# A minibinder against the helical face of an archaeal DUF2383 protein

The site on this archaeal DUF2383 domain-containing protein posed a problem of mixed chemistry. Its helices displayed leucines and valines among arginines, lysines and amides, so a binder had to cover greasy surface without stranding polar groups away from water.

Target sequence: MEPLVSLSSALNGVRVLLEAYEGYERAKFLETDFAVREEVRRRTAMILDHMTRFEDRARDAGHREAASEAKRCKETLTAVGEDVQFAVSGVPGSSHGNIGRLPRGPRKKLVNHDLRSLKMLVTATQAANDLLEKQLQDAAEDGALKRACAGVHDKVGRARNHLRERGMFIDGLMKR

Starting 75-residue minibinder: SEEEDRRELERLVIYMYRRLKRAGSKNLDRAERLARQIIRLLRKEGPASQEEIREIQELFFELLYIFNNDADPDD

In silico complex, binder last:
């Protein structure tokens, strides 16, 4: 099967983070924040697609526990997508319009936070890829697949927790 | 294309390294090692494997971490 992640995807992640480094400083906070959130959504969608394929194969093979775990992981991935799309911490048009640029300290913190978020999603993507490869092995069993799938779900859940902290950090900036 | 993506990724590595060198980064030796590793992976013949793409991303994230911390003069 063709690669799950392309060099194009790697390039997009690097560009988004490098542009975040410059964009948060250049009075482009909202546009830069949106670009970062969109990259998170793209990577979350890639993992979601992998888990959908895994779930379908698991159901076809009668691997009910693996399929159930995959469904739970997909629910978490959908929640991540919604969290970043509808980040409600910064309501436009109120006091938040004053975040045009970040001072150097807060910028470093936010860029480092975003970098870690994408790194966690890279780790989860690799785990999902490994899960699909394990599923194609002749000796794949429901219990082993469920446990591997739960590992992917744990990584997605940790990424979600980290991403939810981002909203609270940005809220702190907007209360100024 | 994949070839265009490789060239652009190389350009970004070199850009970040040059900025770090100009800034006098205390982590310049590590940044150089990361840049060399990334370029080696980008210049391998044939389609990049999933493991190679993951490695490239992880090395870039480490280089970006150094860049974010050191590219601006602080003191």
């Amino acid at each position: 099967m063709e690669p799950l992640v392309s060099l194009s995807s790697a390039l997009n992640g690097v560009r988004v983070l490098l542009e975040a480094y410059e964009g948060y400083e250049r009075a482009k906070f909202l546009e830069t924040d949106f670009a970062v959130r969109e990259e998170v959504r793209r990577r979350t969608a890639m993992i979601l697609d992998h888990m959908t394929r895994f779930e379908d194969r698991a159901r076809d093979a009668g691997h009910r526990e693996a399929a159930s775990e995959a469904k739970r992981c997909k629910e978490t991935l959908t929640a991540v997508g919604e969290d970043v799309q509808f980040a409600v911490s910064g309501v436009p048009g109120s006091s938040h319009g004053n975040i045009g640029r970040l001072p150097r300290g807060p910028r470093k913190k936010l860029v480092n936070h975003d970098l870690r978020s994408l790194k966690m999603l890279v780790t989860a993507t690799q785990a999902a890829n490994d899960l699909l490869e394990k599923q194609l092995q002749d000796a794949a069993e429901d219990g082993a697949l469920k446990r591997a799938c739960a590992g992917v779900h744990d990584k997605v859940g940790r990424a979600r927790n980290h991403l939810r902290e981002r909203g609270m950090f940005i809220d702190g900036l907007m209360k100024r | 294309s994949e070839e265009e993506d490789r060239r652009e990724l190389e350009r970004l590595v070199i850009y970040m390294y040059r900025r770090l060198k100009r800034a006098g980064s205390k982590n310049l030796d590590r940044a150089e090692r990361l840049a060399r590793q990334i370029i080696r992976l980008l210049r391998k013949e044939g389609p990049a494997s999933q493991e190679e793409i993951r490695e490239i991303q992880e090395l870039f994230f480490e280089l970006l971490y150094i860049f974010n911390n050191d590219a601006d003069p602080d003191d």

All structures and binding effects here were computed, not measured. The binder met the target mainly through its first and third helices and its tail. Each mutant was made from the best design so far and compared with it.

## The third helix and its flanks

The first mutant combined K21Y and Q57M. Binder K21 had no lasting contact with the target, while Q57 lay against target A10 and hydrogen-bonded to target R43. My read on the pair was a probable loss in predicted affinity. Y21 on the binder found no steady partner, and M57 touched target A10 and V122 without the hydrogen bond. That missing bond was the likelier cause, though the edits were not separated.

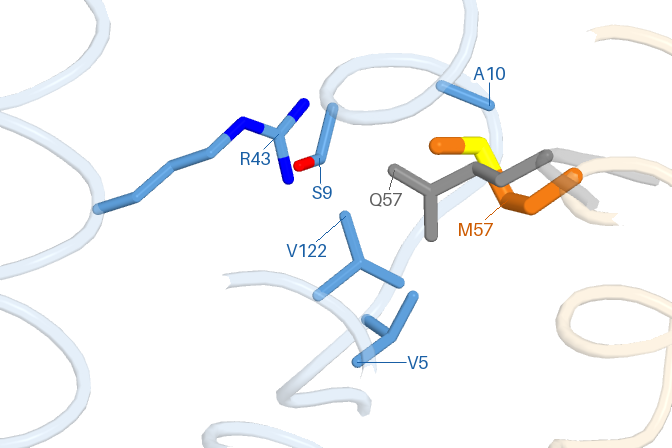
Q57M beside target A10, R43 and V122, with the old side chain gray, the new one orange and target residues blue. Throughout, dashed lines are the polar contacts of just the one model drawn; some don't hold up in repeat predictions, and the text doesn't count them.

Q57I replaced the same glutamine, this time alongside D74E in the tail, where the aspartate had grazed target R104. In this binder, the pair reduced predicted binding. I57 reached target A10 and V122, E74 settled against target R104, and binder R54 gained a salt bridge to target D130. Both hydrophobic replacements had dropped the bond to target R43, suggesting that extra nonpolar contact did not pay for it.

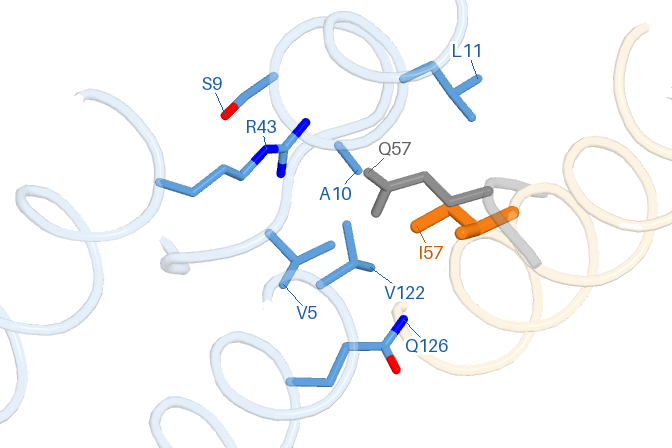
Q57I with target A10, R43 and V122.

On the first helix, Y15F and R19H altered a tyrosine that touched target L18 and hydrogen-bonded to E22, and an arginine that brushed target Y21 and E22. With both in place, binding held steady, per the model. F15 kept the leucine contact without the hydrogen bond, and H19 only skimmed target Y21. The hydroxyl seemed dispensable, perhaps because water served the glutamate equally well.

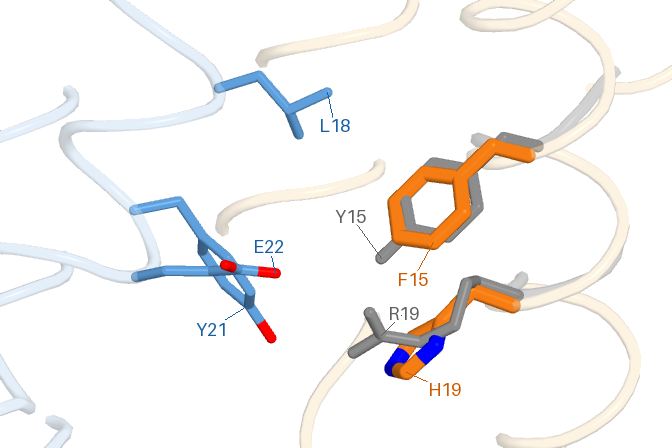
Y15F and R19H near target L18, Y21 and E22.

F61W enlarged a third-helix ring that sat among target L17, L118, K119 and V122. The effect on the binder's modelled hold was to loosen it. W61 reached target L115 but left L17 and L118, and binder Q57 lost its bond to target R43. I inferred that the indole fitted this hollow poorly and disturbed its neighbor one turn away.

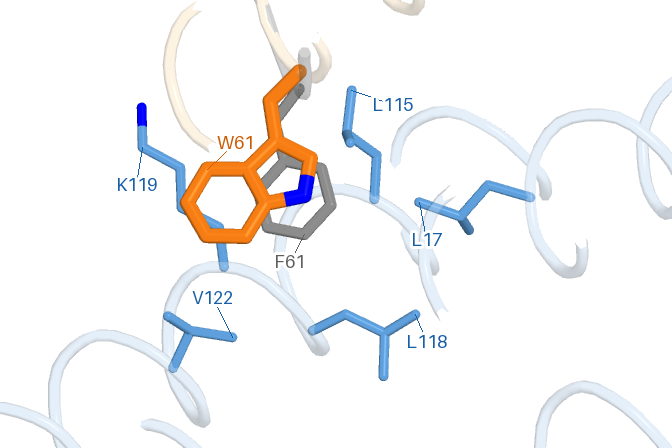
F61W among target L17, L115, L118, K119 and V122.

E62T removed a glutamate that only just reached target K119. I flagged it as probably indistinguishable from the best design so far in predicted binding. T62 made no persistent contact, so the acid had apparently contributed little despite the nearby lysine.

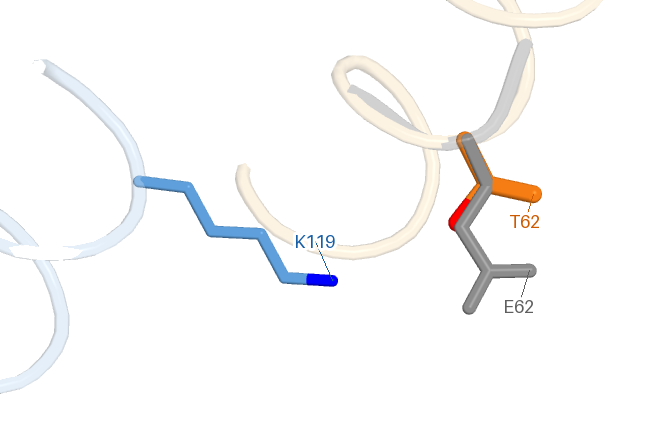
E62T near target K119.

## The tail, the central hollow and the polar patch between them

Y15G stripped away the side chain that met target L18 and E22. With it, D72E lengthened a tail residue that hydrogen-bonded to target Y21, touched R104 and paired with R107. For this mutant, computed affinity stayed level. G15 made no steady contact, again suggesting that the tyrosine was dispensable. E72 formed salt bridges with target R104 and R107 but lost the Y21 bond and approached the like-charged E25, plausibly an even trade.

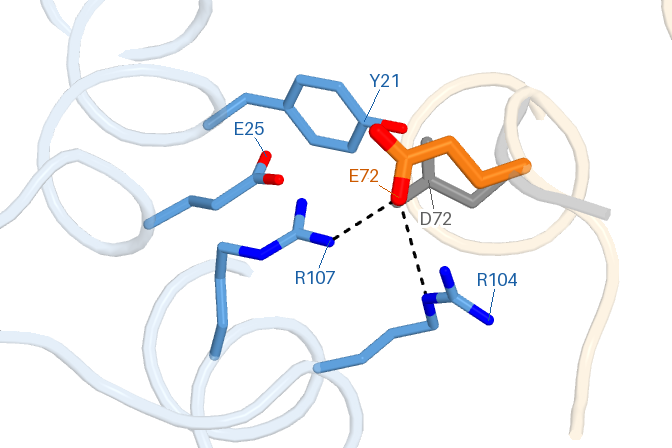
D72E with target Y21, E25, R104 and R107.

E8F replaced a glutamate that lay along target L11 and salt-bridged R15, while F61H changed the ring in the leucine-lined hollow. I read the prediction as a large loss in affinity. F8 still touched both target residues but had no salt bridge, H61 retained only target K119, and binder Q57 again lost its bond to target R43. A smaller, polar ring probably suited the leucines badly, although the lost salt bridge could have shared the blame.

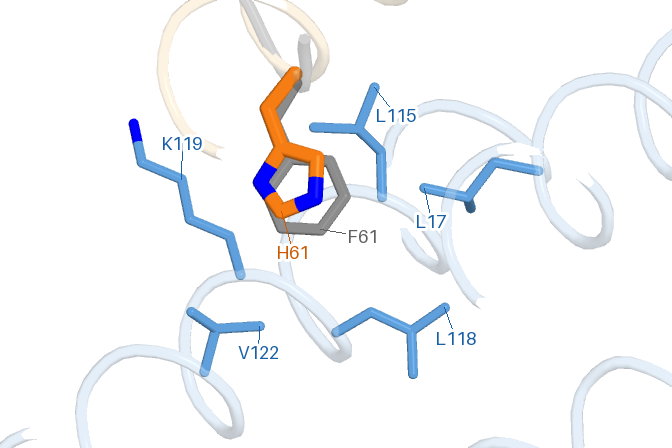
F61H among target L17, L115, L118, K119 and V122.

N68D put a charge where the asparagine had nestled against target Y21 and V111, hydrogen-bonding to target N112 and the backbone of K108. In this binder, the edit reduced expected binding. D68 kept the packing but neither hydrogen bond. The side chains are nearly the same shape, so the likely explanation was that aspartate lacks the amide's donor group, which a backbone carbonyl needs.

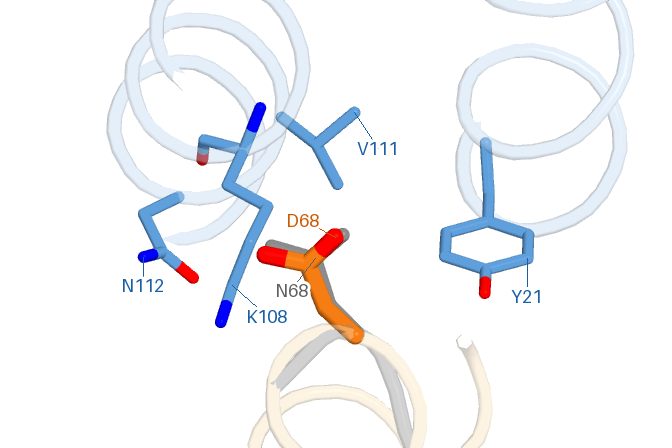
N68D with target Y21, K108, V111 and N112.

## The first-helix edge and the aromatic row

R6M changed an arginine that rested on target L7. Binding held steady in the model. M6 rested on the same leucine, presumably supplying what the arginine's aliphatic stem had.

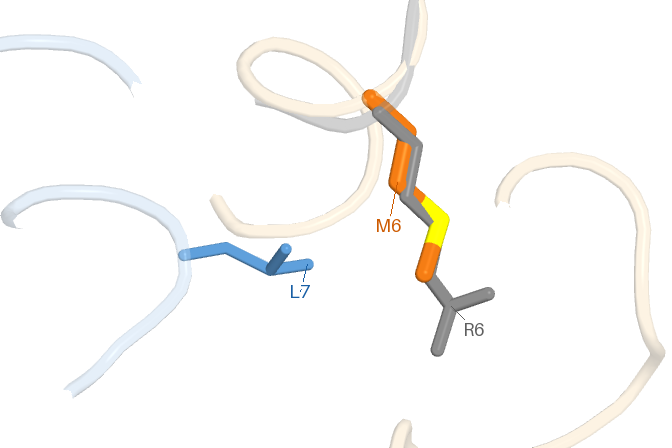
R6M beside target L7.

Y65W enlarged a ring lying against target N112, and D74E again extended the aspartate at the fringe of target R104. The predicted hold was neither tighter nor looser. W65 added contact with target L115, while E74 merely brushed target R104 and K108. The contacts did not explain why the added surface earned nothing.

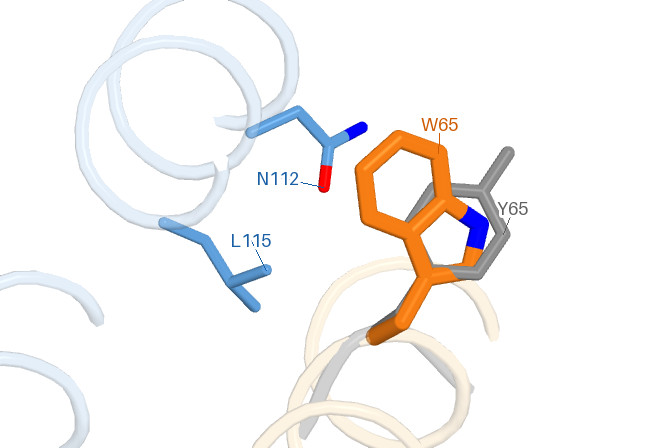
Y65W beside target N112 and L115.

R6V put a short, branched residue in place of the arginine on target L7. I marked its computed binding as probably no different from that of the best design so far. V6 hardly reached the leucine, which, taken with the methionine result, suggested that this contact mattered little.

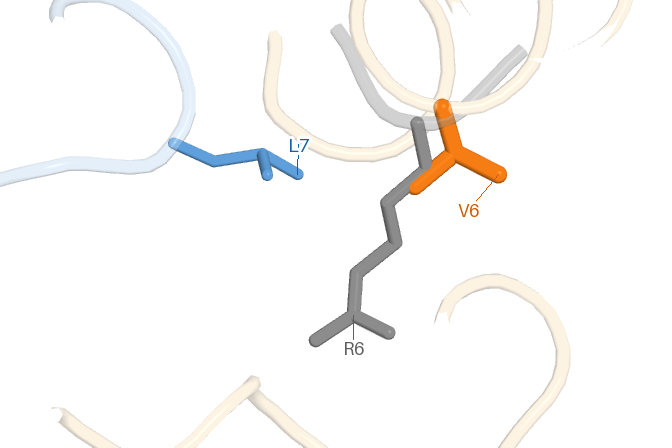
R6V beside target L7.

F60W enlarged a ring that touched target V14, while F61I shrank its neighbor among target L17, L118, K119 and V122. Predicted affinity for this mutant stayed level. I61 kept only target L118 and K119, but W60 spread over target G13, V14, L17 and L118. The tryptophan may have covered what the isoleucine vacated. No edit had been kept, so the starting sequence was still the best design so far.

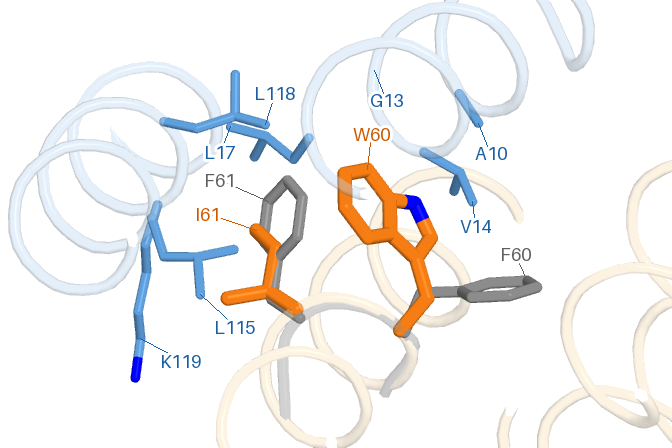
F60W and F61I with target G13, V14, L17, L118 and K119.

## Along the length of the third helix

R54F and A71S sat toward opposite ends of the helix, where the arginine had leaned on target Q126 and the alanine had scarcely met target Y21. My read was a large gain in predicted affinity, and both edits were carried forward. F54 lay among target V5, V122, T125, Q126 and N129, and S71 hydrogen-bonded to target Y21. Binder R19 also gained a hydrogen bond to that tyrosine, binder N68 gained one to target R107, and binder Q57 reached target V122. Burying the ring and extending the polar network were both plausible causes, and neither edit was tested alone.

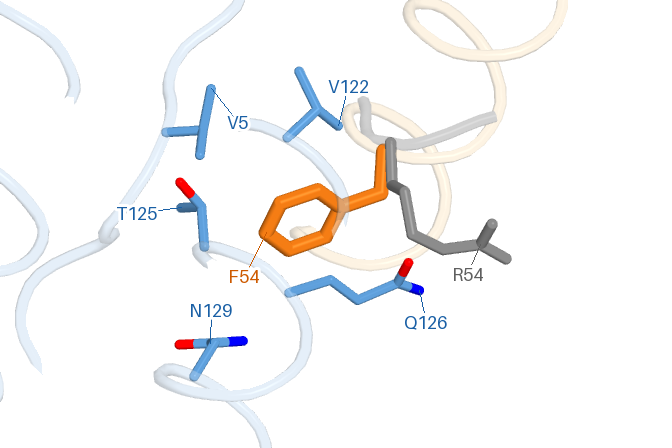
R54F among target V5, V122, T125, Q126 and N129.

On that background, F60N swapped the ring against target V14 for a small amide. In this binder, the edit boosted predicted binding, and the mutant became the best design so far. N60 still touched V14. Elsewhere, binder L9 reached target A10, binder F61 reached target L115, and binder E58 formed a salt bridge with target K119. The local contact did not explain the gain, though less bulk may have let the helices settle differently.

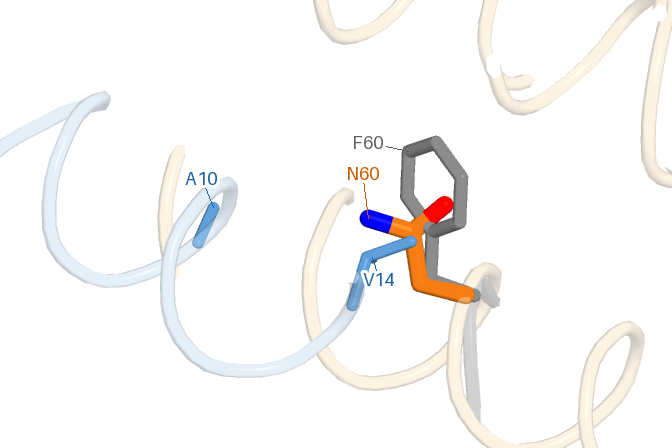
F60N beside target A10 and V14.

Q50F replaced a glutamine that touched target P3 and hydrogen-bonded to the backbone of L4 and V5, while E58D shortened the acid paired with target K119. I flagged the pair as probably indistinguishable in modelled binding from the best design so far, and it was not kept. F50 met target V5 and N129, while D58 lost the salt bridge and only grazed target V122 and Q126. New packing may have offset the lost polar bonds.

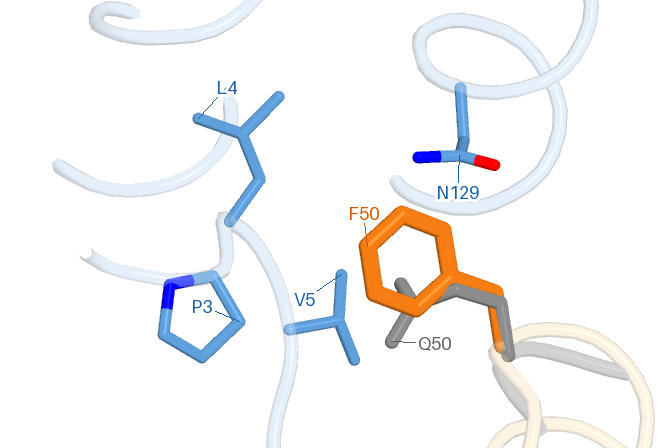
Q50F with target P3, L4, V5 and N129.

## The whole interface

The best design overall carried R54F, F60N and A71S, and was predicted to bind far better than the start.

Final sequence: SEEEDRRELERLVIYMYRRLKRAGSKNLDRAERLARQIIRLLRKEGPASQEEIFEIQELNFELLYIFNNDSDPDD

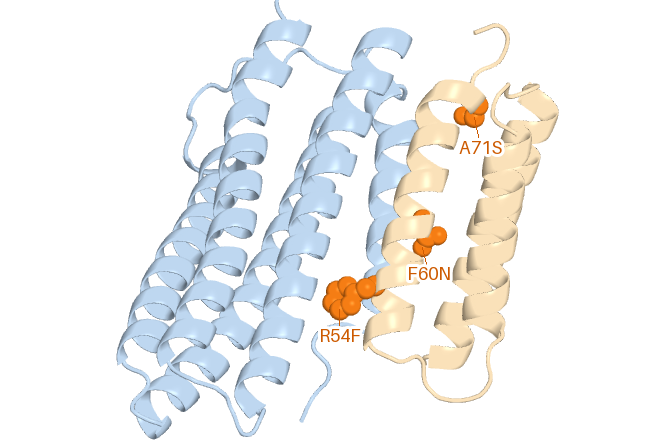
The final complex, with the target pale blue, the binder pale orange and the R54F, F60N and A71S side chains as orange spheres.

The predictions favored a binder whose L9, L12, F61, L64 and F67 covered the target's leucine- and valine-rich face. At binder position 61 they preferred phenylalanine to tryptophan, and tolerated isoleucine in the company of W60. They also favored phenylalanine at 54 together with serine at 71, and the smaller asparagine over phenylalanine at 60.

Among the binder's polar positions, they favored hydrogen-bonding amides: glutamine at 57 for target R43, and asparagine at 68 for target N112 and the K108 backbone. An acidic tail faced target R104, R107 and K108, though its charge was never removed to test its worth. Binder positions 6, 15, 19, 62 and 65 tolerated the replacements tried.

The predictions argued against a hydrophobic residue at 57, an acid at 68, tryptophan at 61, and histidine at 61 combined with loss of the binder's E8 salt bridge.